Biochemist: How does the starting nanobody sit on its target, a PASTA domain-containing protein from an unclassified Mycolicibacterium?

Target sequence: MKFCAPFAASVLMAGGLLFAGPATAAGDDATETWTMPDVTGKTLAQAQSAIAGLSDDVTFRTVSTDMTGYARPQLSAPSWTVCATAPRPGGTITAKTTVIFGVVRLHSEPC

Starting nanobody: QVQLVESGGGLVQPGGSLRLSCVDSRSDFGLVVYNWYRQAPGKERELVAALLDDGSTFYADSVKGRFTISRDNAKNTVYLQMRDLKPEDTAVYYCNLFDVGLGRYSPWGQGTQVTVSS

This is the structural model for those sequences.
Amino acid sequence: MKFCAPFAASVLMAGGLLFAGPATAAGDDATETWTMPDVTGKTLAQAQSAIAGLSDDVTFRTVSTDMTGYARPQLSAPSWTVCATAPRPGGTITAKTTVIFGVVRLHSEPC
Amino acid sequence: QVQLVESGGGLVQPGGSLRLSCVDSRSDFGLVVYNWYRQAPGKERELVAALLDDGSTFYADSVKGRFTISRDNAKNTVYLQMRDLKPEDTAVYYCNLFDVGLGRYSPWGQGTQVTVSS
């Protein structure tokens, strides 16, 4: 007696069971994703490098913003601490995602 | 110099909602970051939310899930939709923008007062 497990639910063809061969890859042209690393507490320079290191092929857009009301441009990335990110750590990044760092001044300003 | 104009504040009970408006009369929508800040009595001004040109958003942890920043391009207006308001949200709210190309923040406006009290 052979165990026959009808695991039909695992037919992972893109969007359906329409196996016509080539339609799967083209249809999904899968949006490649990456996982947002936890860069909280790192310098802005380290955070930017961590994002750049996610892919050799994709250049991710990153933006930083001063979380304090002093509203200062980040002219020297090593001088800022990352306190918060969007996406949050563990969140999903695609090639179209803009990664946002909320920052304060390194050494002088707490998160 | 660009100065954004805030409105829509008021007195609301805890759990209530308000929508703040920030009018940007510029026609240049290049690389900018729109920001909402707030200043509670006796506290420093702090970032609440940011909106990028591509629709990406950032929120302070204290407001995440309750506040939504958005923009209506037809009206040149950025909104802060506030829900489930709490007494600690009481503050003067300010909008500004950061012009990425120029590396400058716009000057502060007068702000709009939000008061959350029973």
């Amino acid at each position: 007696m052979k165990f026959c497990a009808p695991f039909a639910a695992s037919v992972l063809m893109a969007g359906g069971l329409l196996f016509a061969g080539p339609a799967t890859a083209a249809g999904d042209d899968a949006t490649e994703t990456w996982t947002m690393p936890d860069v909280t507490g790192k310098t802005l320079a380290q955070a930017q490098s961590a994002i750049a290191g996610l892919s050799d092929d994709v250049t991710f857009r990153t933006v930083s913003t001063d979380m304090t009301g002093y509203a200062r441009p980040q002219l020297s990335a090593p001088s800022w601490t990352v306190c918060a990110t969007a996406p949050r750590p563990g969140g999903t990044i695609t090639a179209k995602t803009t990664v946002i760092f909320g920052v304060v001044r390194l050494h002088s300003e707490p998160c | 110099q660009v100065q954004l104009v805030e409105s829509g504040g008021g007195l609301v009970q805890p759990g209530g909602s308000l929508r703040l408006s920030c009018v940007d009369s510029r026609s240049d929508f290049g690389l900018v970051v729109y920001n909402w800040y707030r200043q509670a009595p006796g506290k420093e001004r702090e970032l609440v939310a940011a909106l990028l040109d591509d629709g990406s958003t950032f929120y302070a942890d204290s407001v995440k899930g309750r506040f939504t920043i958005s923009r209506d391009n037809a009206k040149n207006t950025v909104y802060l939709q506030m829900r489930d308001l709490k007494p600690e949200d009481t503050a003067v709210y300010y909008c500004n923008l950061f012009d990425v190309g120029l590396g400058r923040y716009s000057p502060w406006g007068q702000g709009t007062q939000v008061t959350v009290s029973s």

Structural biologist: Its framework residues Tyr37, Arg45 and Leu47 hydrogen-bond to the target's backbone between Asp66 and Gly69. In CDR2, Leu52 and Phe58 lie against the target's strands, while Asp53 and Asp54 pair with target Arg61. CDR3's Tyr105 rests on the target's Ala71–Pro73 loop. Numbering is sequential along each chain, not by an antibody scheme. All structures and outcomes here are computed, not measured.

Biochemist: Say we put in L52Y+S56L+F58Y. Gain, loss, or no real change in binding?

Structural biologist: A large predicted loss. Originally, Leu52 and Phe58 cover a mostly hydrophobic patch around target Ile100, which Ser56 only grazes. Three larger side chains may crowd it, but the variant has no reliable placement, and no single substitution can be blamed.

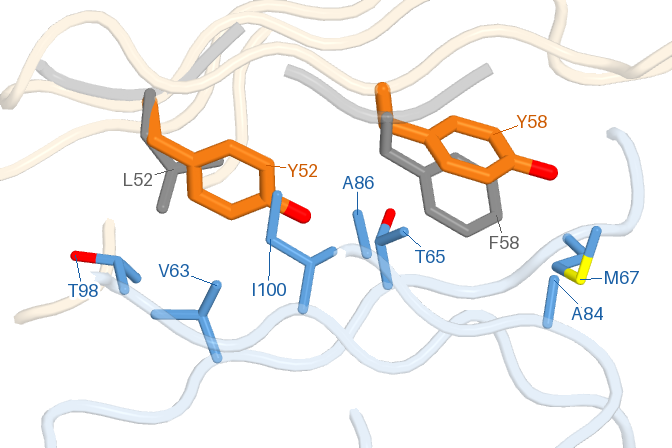
L52Y and F58Y near target Val63, Met67 and Ile100, with old side chains gray, new ones orange and target residues blue. In every panel, a dashed line is a polar contact in that particular model; the discussion ignores those that don't recur across predictions.

Biochemist: With Y105M, would the binder hold on more firmly?

Structural biologist: No, far less firmly, by prediction. Tyr105 lies along target Ala71, Arg72 and Pro73 and hydrogen-bonds to the backbone of Asp66. Methionine lacks both ring and hydroxyl, which may be why no convincing complex emerges.

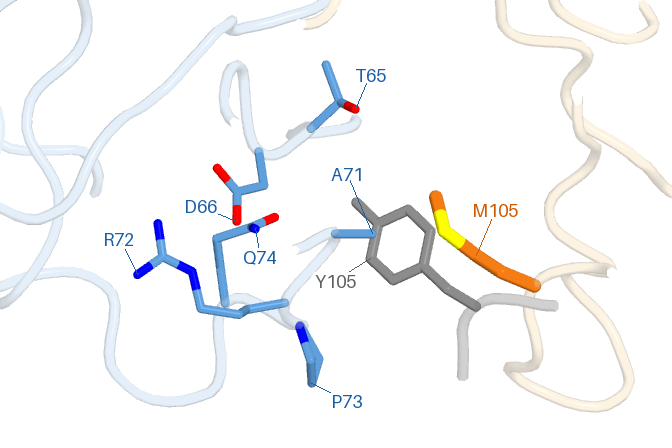
Y105M beside target Asp66, Ala71, Arg72 and Pro73.

Biochemist: What's the effect of F58V+G103D+Y105W?

Structural biologist: Strongly negative in the model. This shrinks Phe58, enlarges Tyr105 and adds charge where Gly103 skims target Pro73. The new arrangement is too uncertain to show which matters.

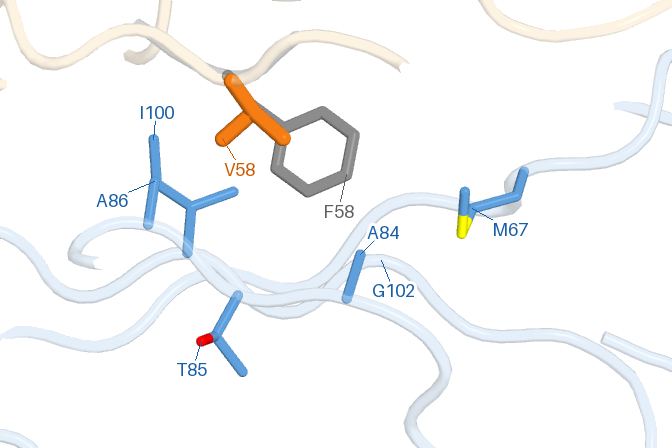
F58V, with the variant laid onto the earlier pose, near target Met67, Ala84 and Ile100.

Biochemist: Does L52I weaken or strengthen the grip?

Structural biologist: Neither, the predicted grip is essentially unchanged, so Leu52 stays. Its equally hydrophobic isomer meets the same target residues, Val63, Thr98 and Ile100. Elsewhere, binder Asn35 gains a hydrogen bond to target Thr65, while Phe58 leaves target Met67.

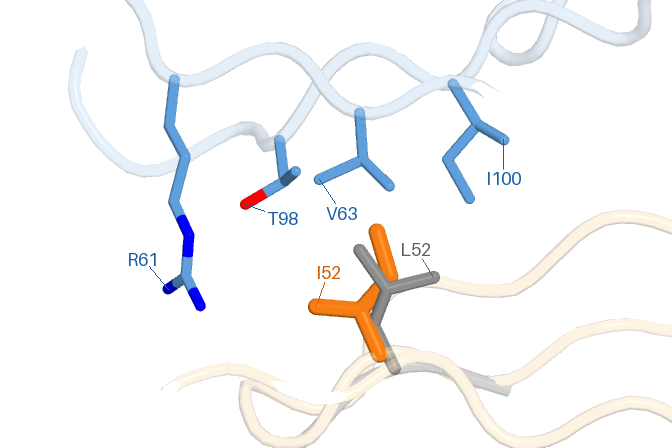
L52I beside target Val63, Thr98 and Ile100.

Biochemist: Suppose we introduce G103Q. Gain, loss, or no real change?

Structural biologist: A predicted gain, making this the best design so far. Glycine hardly reaches target Pro73, whereas glutamine extends to target Leu75, plausibly widening the interface. Binder Leu47 also picks up target Thr65.

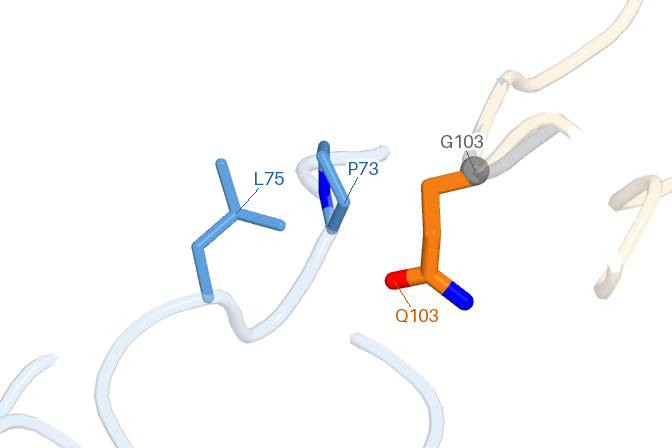
G103Q near target Pro73 and Leu75.

Biochemist: Would adding D53N+F58K+Y105F give a firmer hold?

Structural biologist: No, a far weaker one is expected, with no trustworthy pose. The binder gives up Asp53's charge opposite target Arg61, and Tyr105's hydroxyl by the target loop. It also puts a charge where Phe58 meets nonpolar surface. Any of these could contribute.

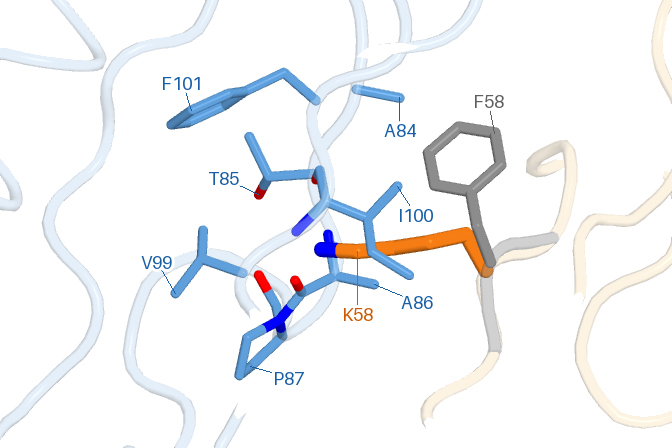
F58K, with the variant laid onto the earlier pose, near target Ala84, Ala86 and Ile100.

Biochemist: In brief, what's the effect of L52M+D54T+Y105L?

Structural biologist: Very negative, as computed. Asp54 normally forms a salt bridge with target Arg61 and a hydrogen bond with Thr98, and threonine cannot supply the charge. Packing at binder positions 52 and 105 may suffer too, but the new contacts cannot be placed.

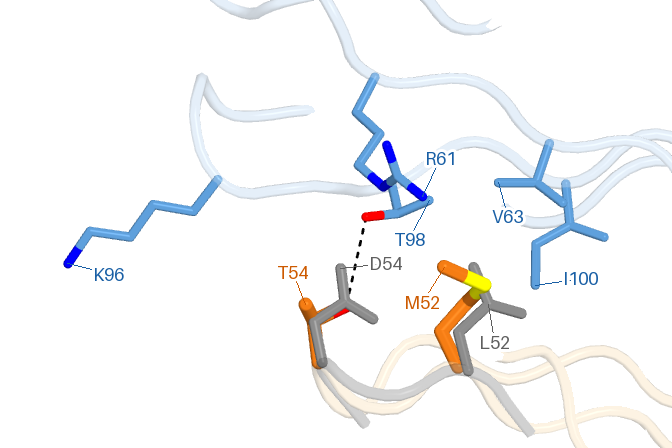
L52M and D54T near target Arg61, Val63 and Thr98.

Biochemist: Does T57A loosen or tighten the grip?

Structural biologist: It loosens the predicted grip. Threonine and alanine both just brush target Ala86 and Ile100, so the contacts don't explain it.

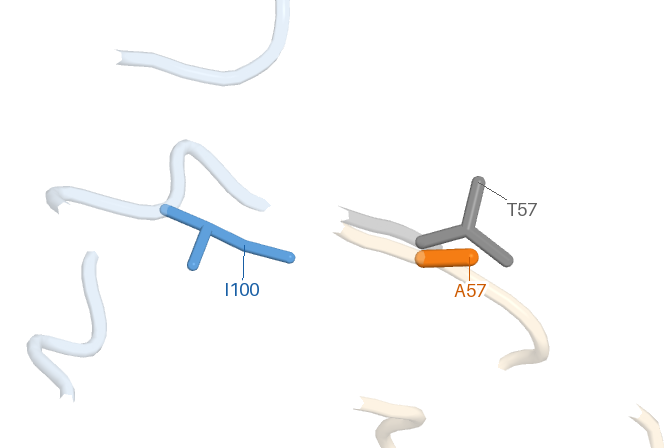
T57A near target Ile100.

Biochemist: Say we make S56T. Gain, loss, or neither?

Structural biologist: A modelled loss. Threonine rests on target Thr98 and Ile100, which serine scarcely reaches. Binder Tyr105 and Trp108 also gain contacts, though Leu47 leaves target Thr65. The cause is unclear, and added contact evidently guarantees nothing.

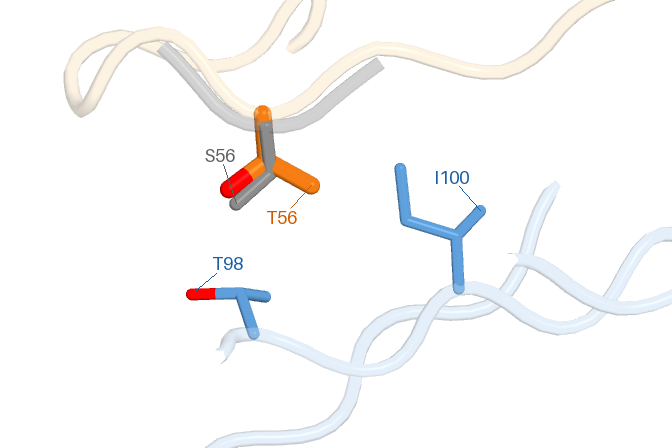
S56T beside target Thr98 and Ile100.

Biochemist: Would T57Y make the binder hold more firmly?

Structural biologist: No, less firmly in the prediction. Despite its size, tyrosine engages target Ala86 and Ile100 as little as threonine does. The cost may be indirect, since binder Leu47 and Phe58 lose target Thr65 and Thr85, respectively.

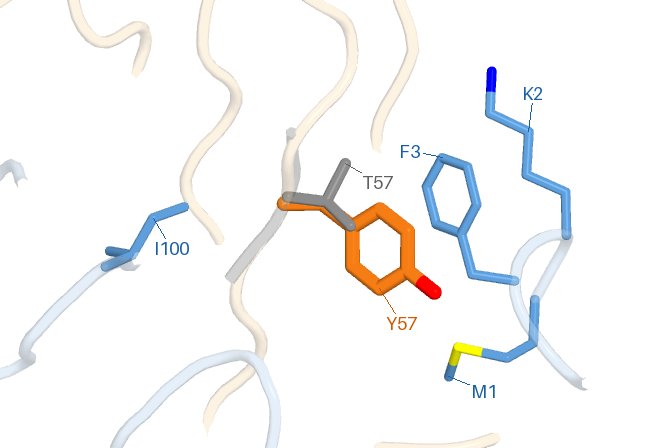
T57Y with target Met1, Lys2, Phe3 and Ile100.

Biochemist: And the effect of L52Q?

Structural biologist: Negative, by prediction. Glutamine keeps leucine's contact with target Thr98 but loses Val63 and Ile100. A polar amide probably suits those hydrophobic side chains poorly.

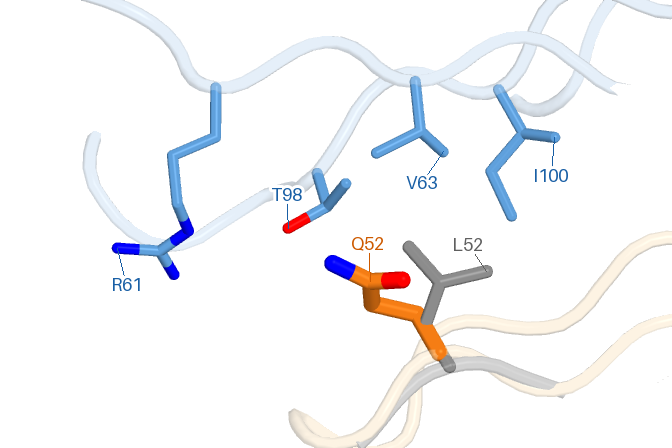
L52Q near target Val63, Thr98 and Ile100.

Biochemist: Does F58T strengthen or weaken binding?

Structural biologist: It greatly weakens predicted binding. The phenyl ring spans target Met67, Ala84, Thr85, Ile100 and Gly102. Threonine retains only Ala84, and the nanobody sits differently, suggesting that the ring helps set its orientation.

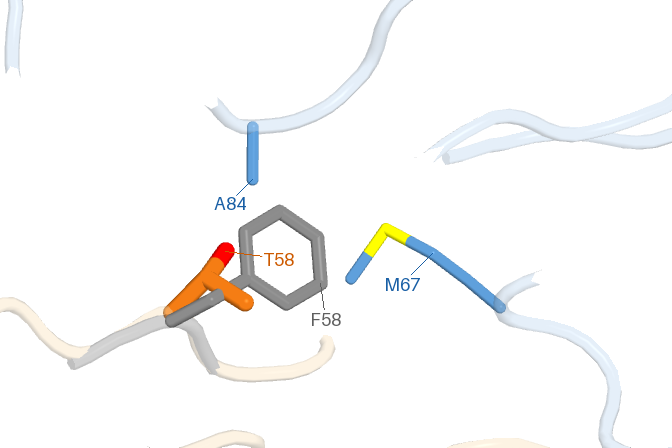
F58T, with the old binder laid onto the new pose, near target Met67 and Ala84.

Biochemist: Say we engineer in F98K. Gain, loss, or no real change?

Structural biologist: A computed gain, so it joins G103Q in the best design so far. Binder Phe98 leans on target Pro73, whereas lysine hydrogen-bonds to target Gln74 and the backbone of Ser64. Its long, amine-tipped chain seems to reach polar partners that a phenyl ring cannot use. Binder Asn35 and Tyr105 also gain hydrogen bonds to target Thr65, and Val33 meets target Val63.

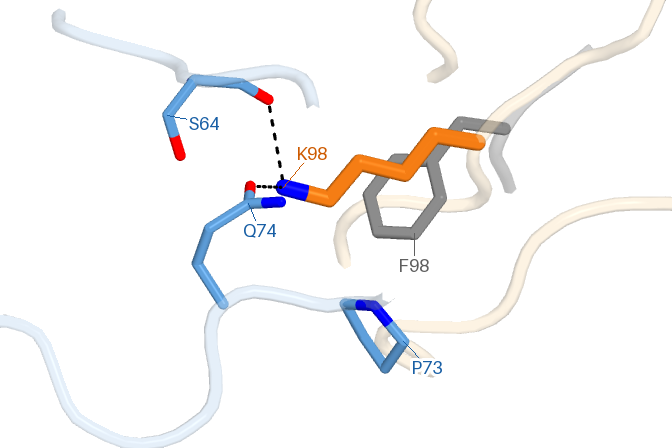
F98K among target Ser64, Pro73 and Gln74.

Biochemist: With F58Y, would that design hold more firmly?

Structural biologist: No, less firmly, the model suggests. Tyrosine keeps target Ala84, Ala86 and Ile100 but drops Met67, Thr85 and Gly102. Accommodating the hydroxyl may shift the ring.

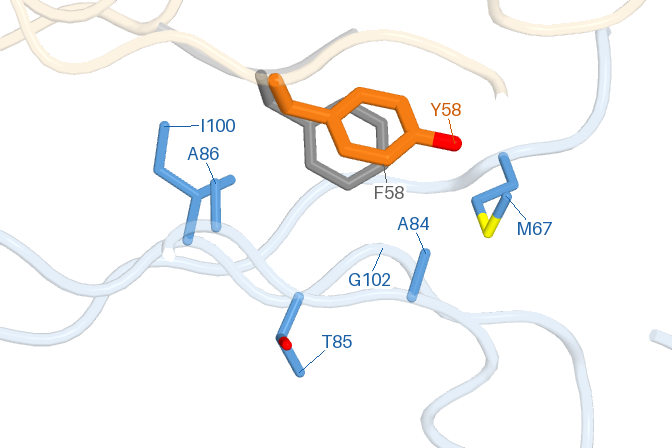
F58Y against target Met67, Ala84, Ala86 and Ile100.

Biochemist: What effect does S56I have?

Structural biologist: A negative one on predicted binding. Where serine makes little contact, isoleucine presses against target Ala86 and Thr98. However, binder Asp53 loses its salt bridge to target Arg61. Like threonine, it is beta-branched, a shape that may fit poorly here.

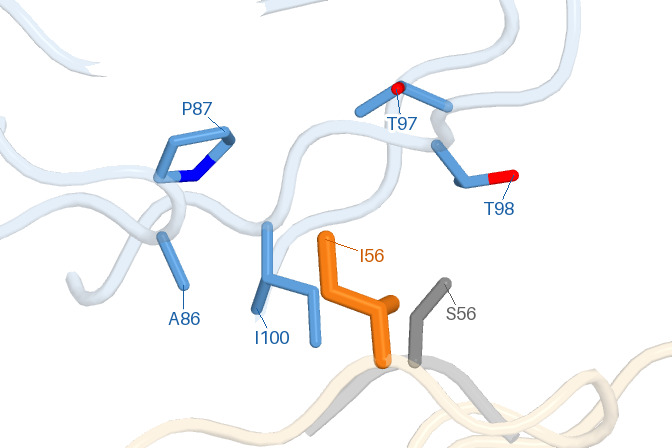
S56I near target Ala86, Thr98 and Ile100.

Biochemist: Does L31E+V33I+T57A weaken or strengthen the grip?

Structural biologist: It strengthens the modelled grip, and all three carry forward. Glu31 keeps leucine's contact with target Arg61 and adds a salt bridge. Ile33 touches target Thr65 as well as Val63, while Ala57 stays peripheral. T57A alone is unfavorable in the earlier design, but the contributions here cannot be separated.

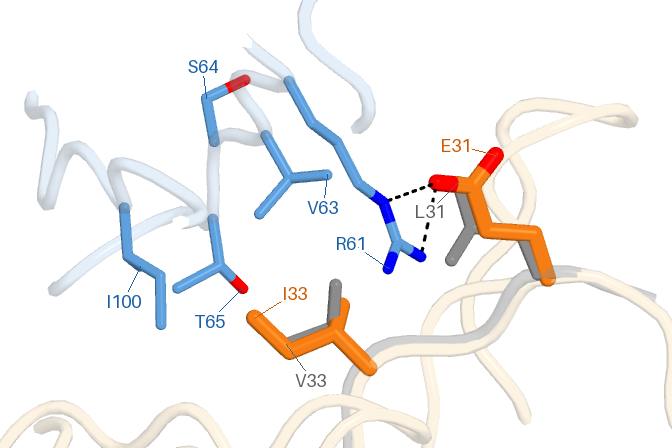
L31E and V33I beside target Arg61, Val63 and Thr65.

Biochemist: Suppose F58Y goes into this background. Gain, loss, or neither?

Structural biologist: No real change is predicted, so Phe58 stays. Tyrosine again drops target Met67, Thr85 and Gly102, and binder Tyr105 loses target Pro73. Binder Trp108 trades contact with target Ala71 for a hydrogen bond to the backbone of Gly69, which might compensate.

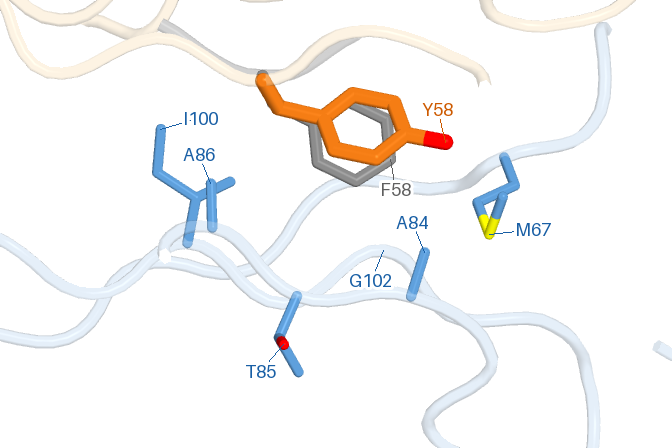
F58Y near target Met67, Thr85, Ile100 and Gly102.

Biochemist: Would N35D give a firmer hold?

Structural biologist: No, the expected hold is weaker. Both side chains hydrogen-bond to target Thr65, though binder Tyr105 slips off target Pro73. Aspartate may pay for bringing a charge into the interface without a salt bridge.

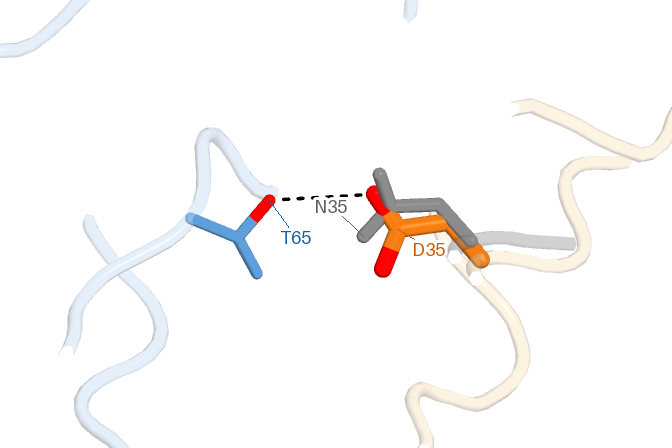
N35D beside target Thr65.

Biochemist: What's the effect of L52V?

Structural biologist: Positive, as predicted, and it is kept. Valine gives up target Val63 but retains Thr98 and Ile100, while binder Phe58 loses target Gly102. Binder Ser56 now settles against target Thr98 and hydrogen-bonds to its backbone, so the shorter side chain may let CDR2 approach more closely.

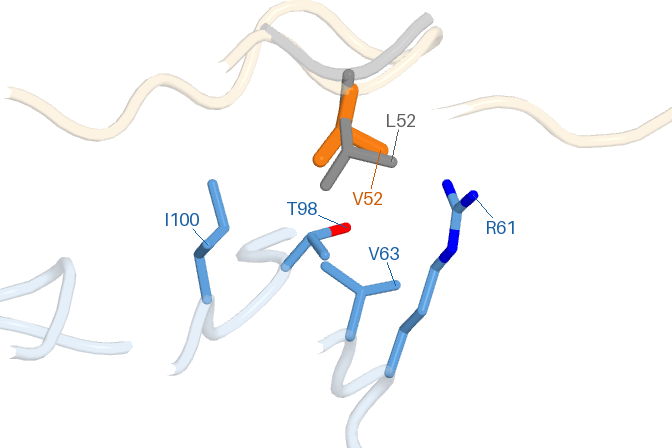
L52V near target Val63, Thr98 and Ile100.

Biochemist: Which design comes out best overall?

Structural biologist: The one carrying L31E+V33I+L52V+T57A+F98K+G103Q. It is predicted to bind far better than the start, and its interface is modelled with confidence.

Final sequence: QVQLVESGGGLVQPGGSLRLSCVDSRSDFGEVIYNWYRQAPGKERELVAALVDDGSAFYADSVKGRFTISRDNAKNTVYLQMRDLKPEDTAVYYCNLKDVGLQRYSPWGQGTQVTVSS

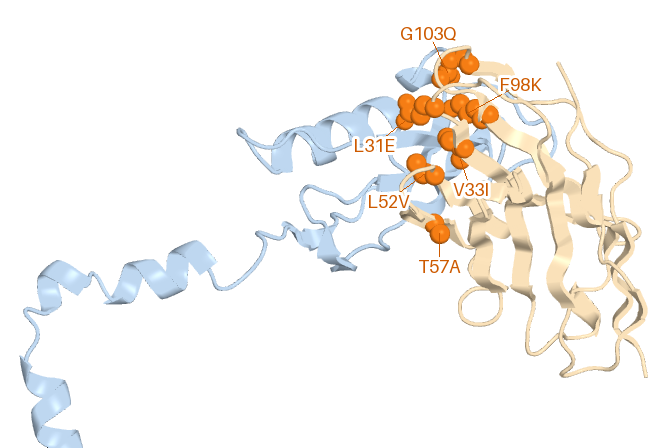
The whole final complex, with the target pale blue, the binder pale orange and side chains that differ from the start as orange spheres.

Biochemist: So what does this target want from a binder?

Structural biologist: The predictions favor a hydrophobic center with polar contacts around it. Over the target's strands, that means phenylalanine at binder position 58 and a compact aliphatic residue at 52, preferably valine, with a small serine at 56. Acidic residues at binder positions 31, 53 and 54 surround target Arg61, while Ile33 covers target Val63 and neutral Asn35 bonds to target Thr65.

Along the target's loop, they favor lysine at binder position 98 for hydrogen bonding and glutamine at 103 for reach. Binder Tyr105 belongs there too, although only its replacement by methionine is seen in isolation. The framework's Tyr37, Arg45 and Leu47 hold the target's backbone, but alternatives to them remain unexplored.

The predictions disfavor a small polar residue at binder position 58, glutamine at 52, beta-branching at 56, tyrosine at 57 and a negative charge at 35. Tyrosine at 58 is at best neutral, and alanine at 57 has no demonstrated benefit of its own.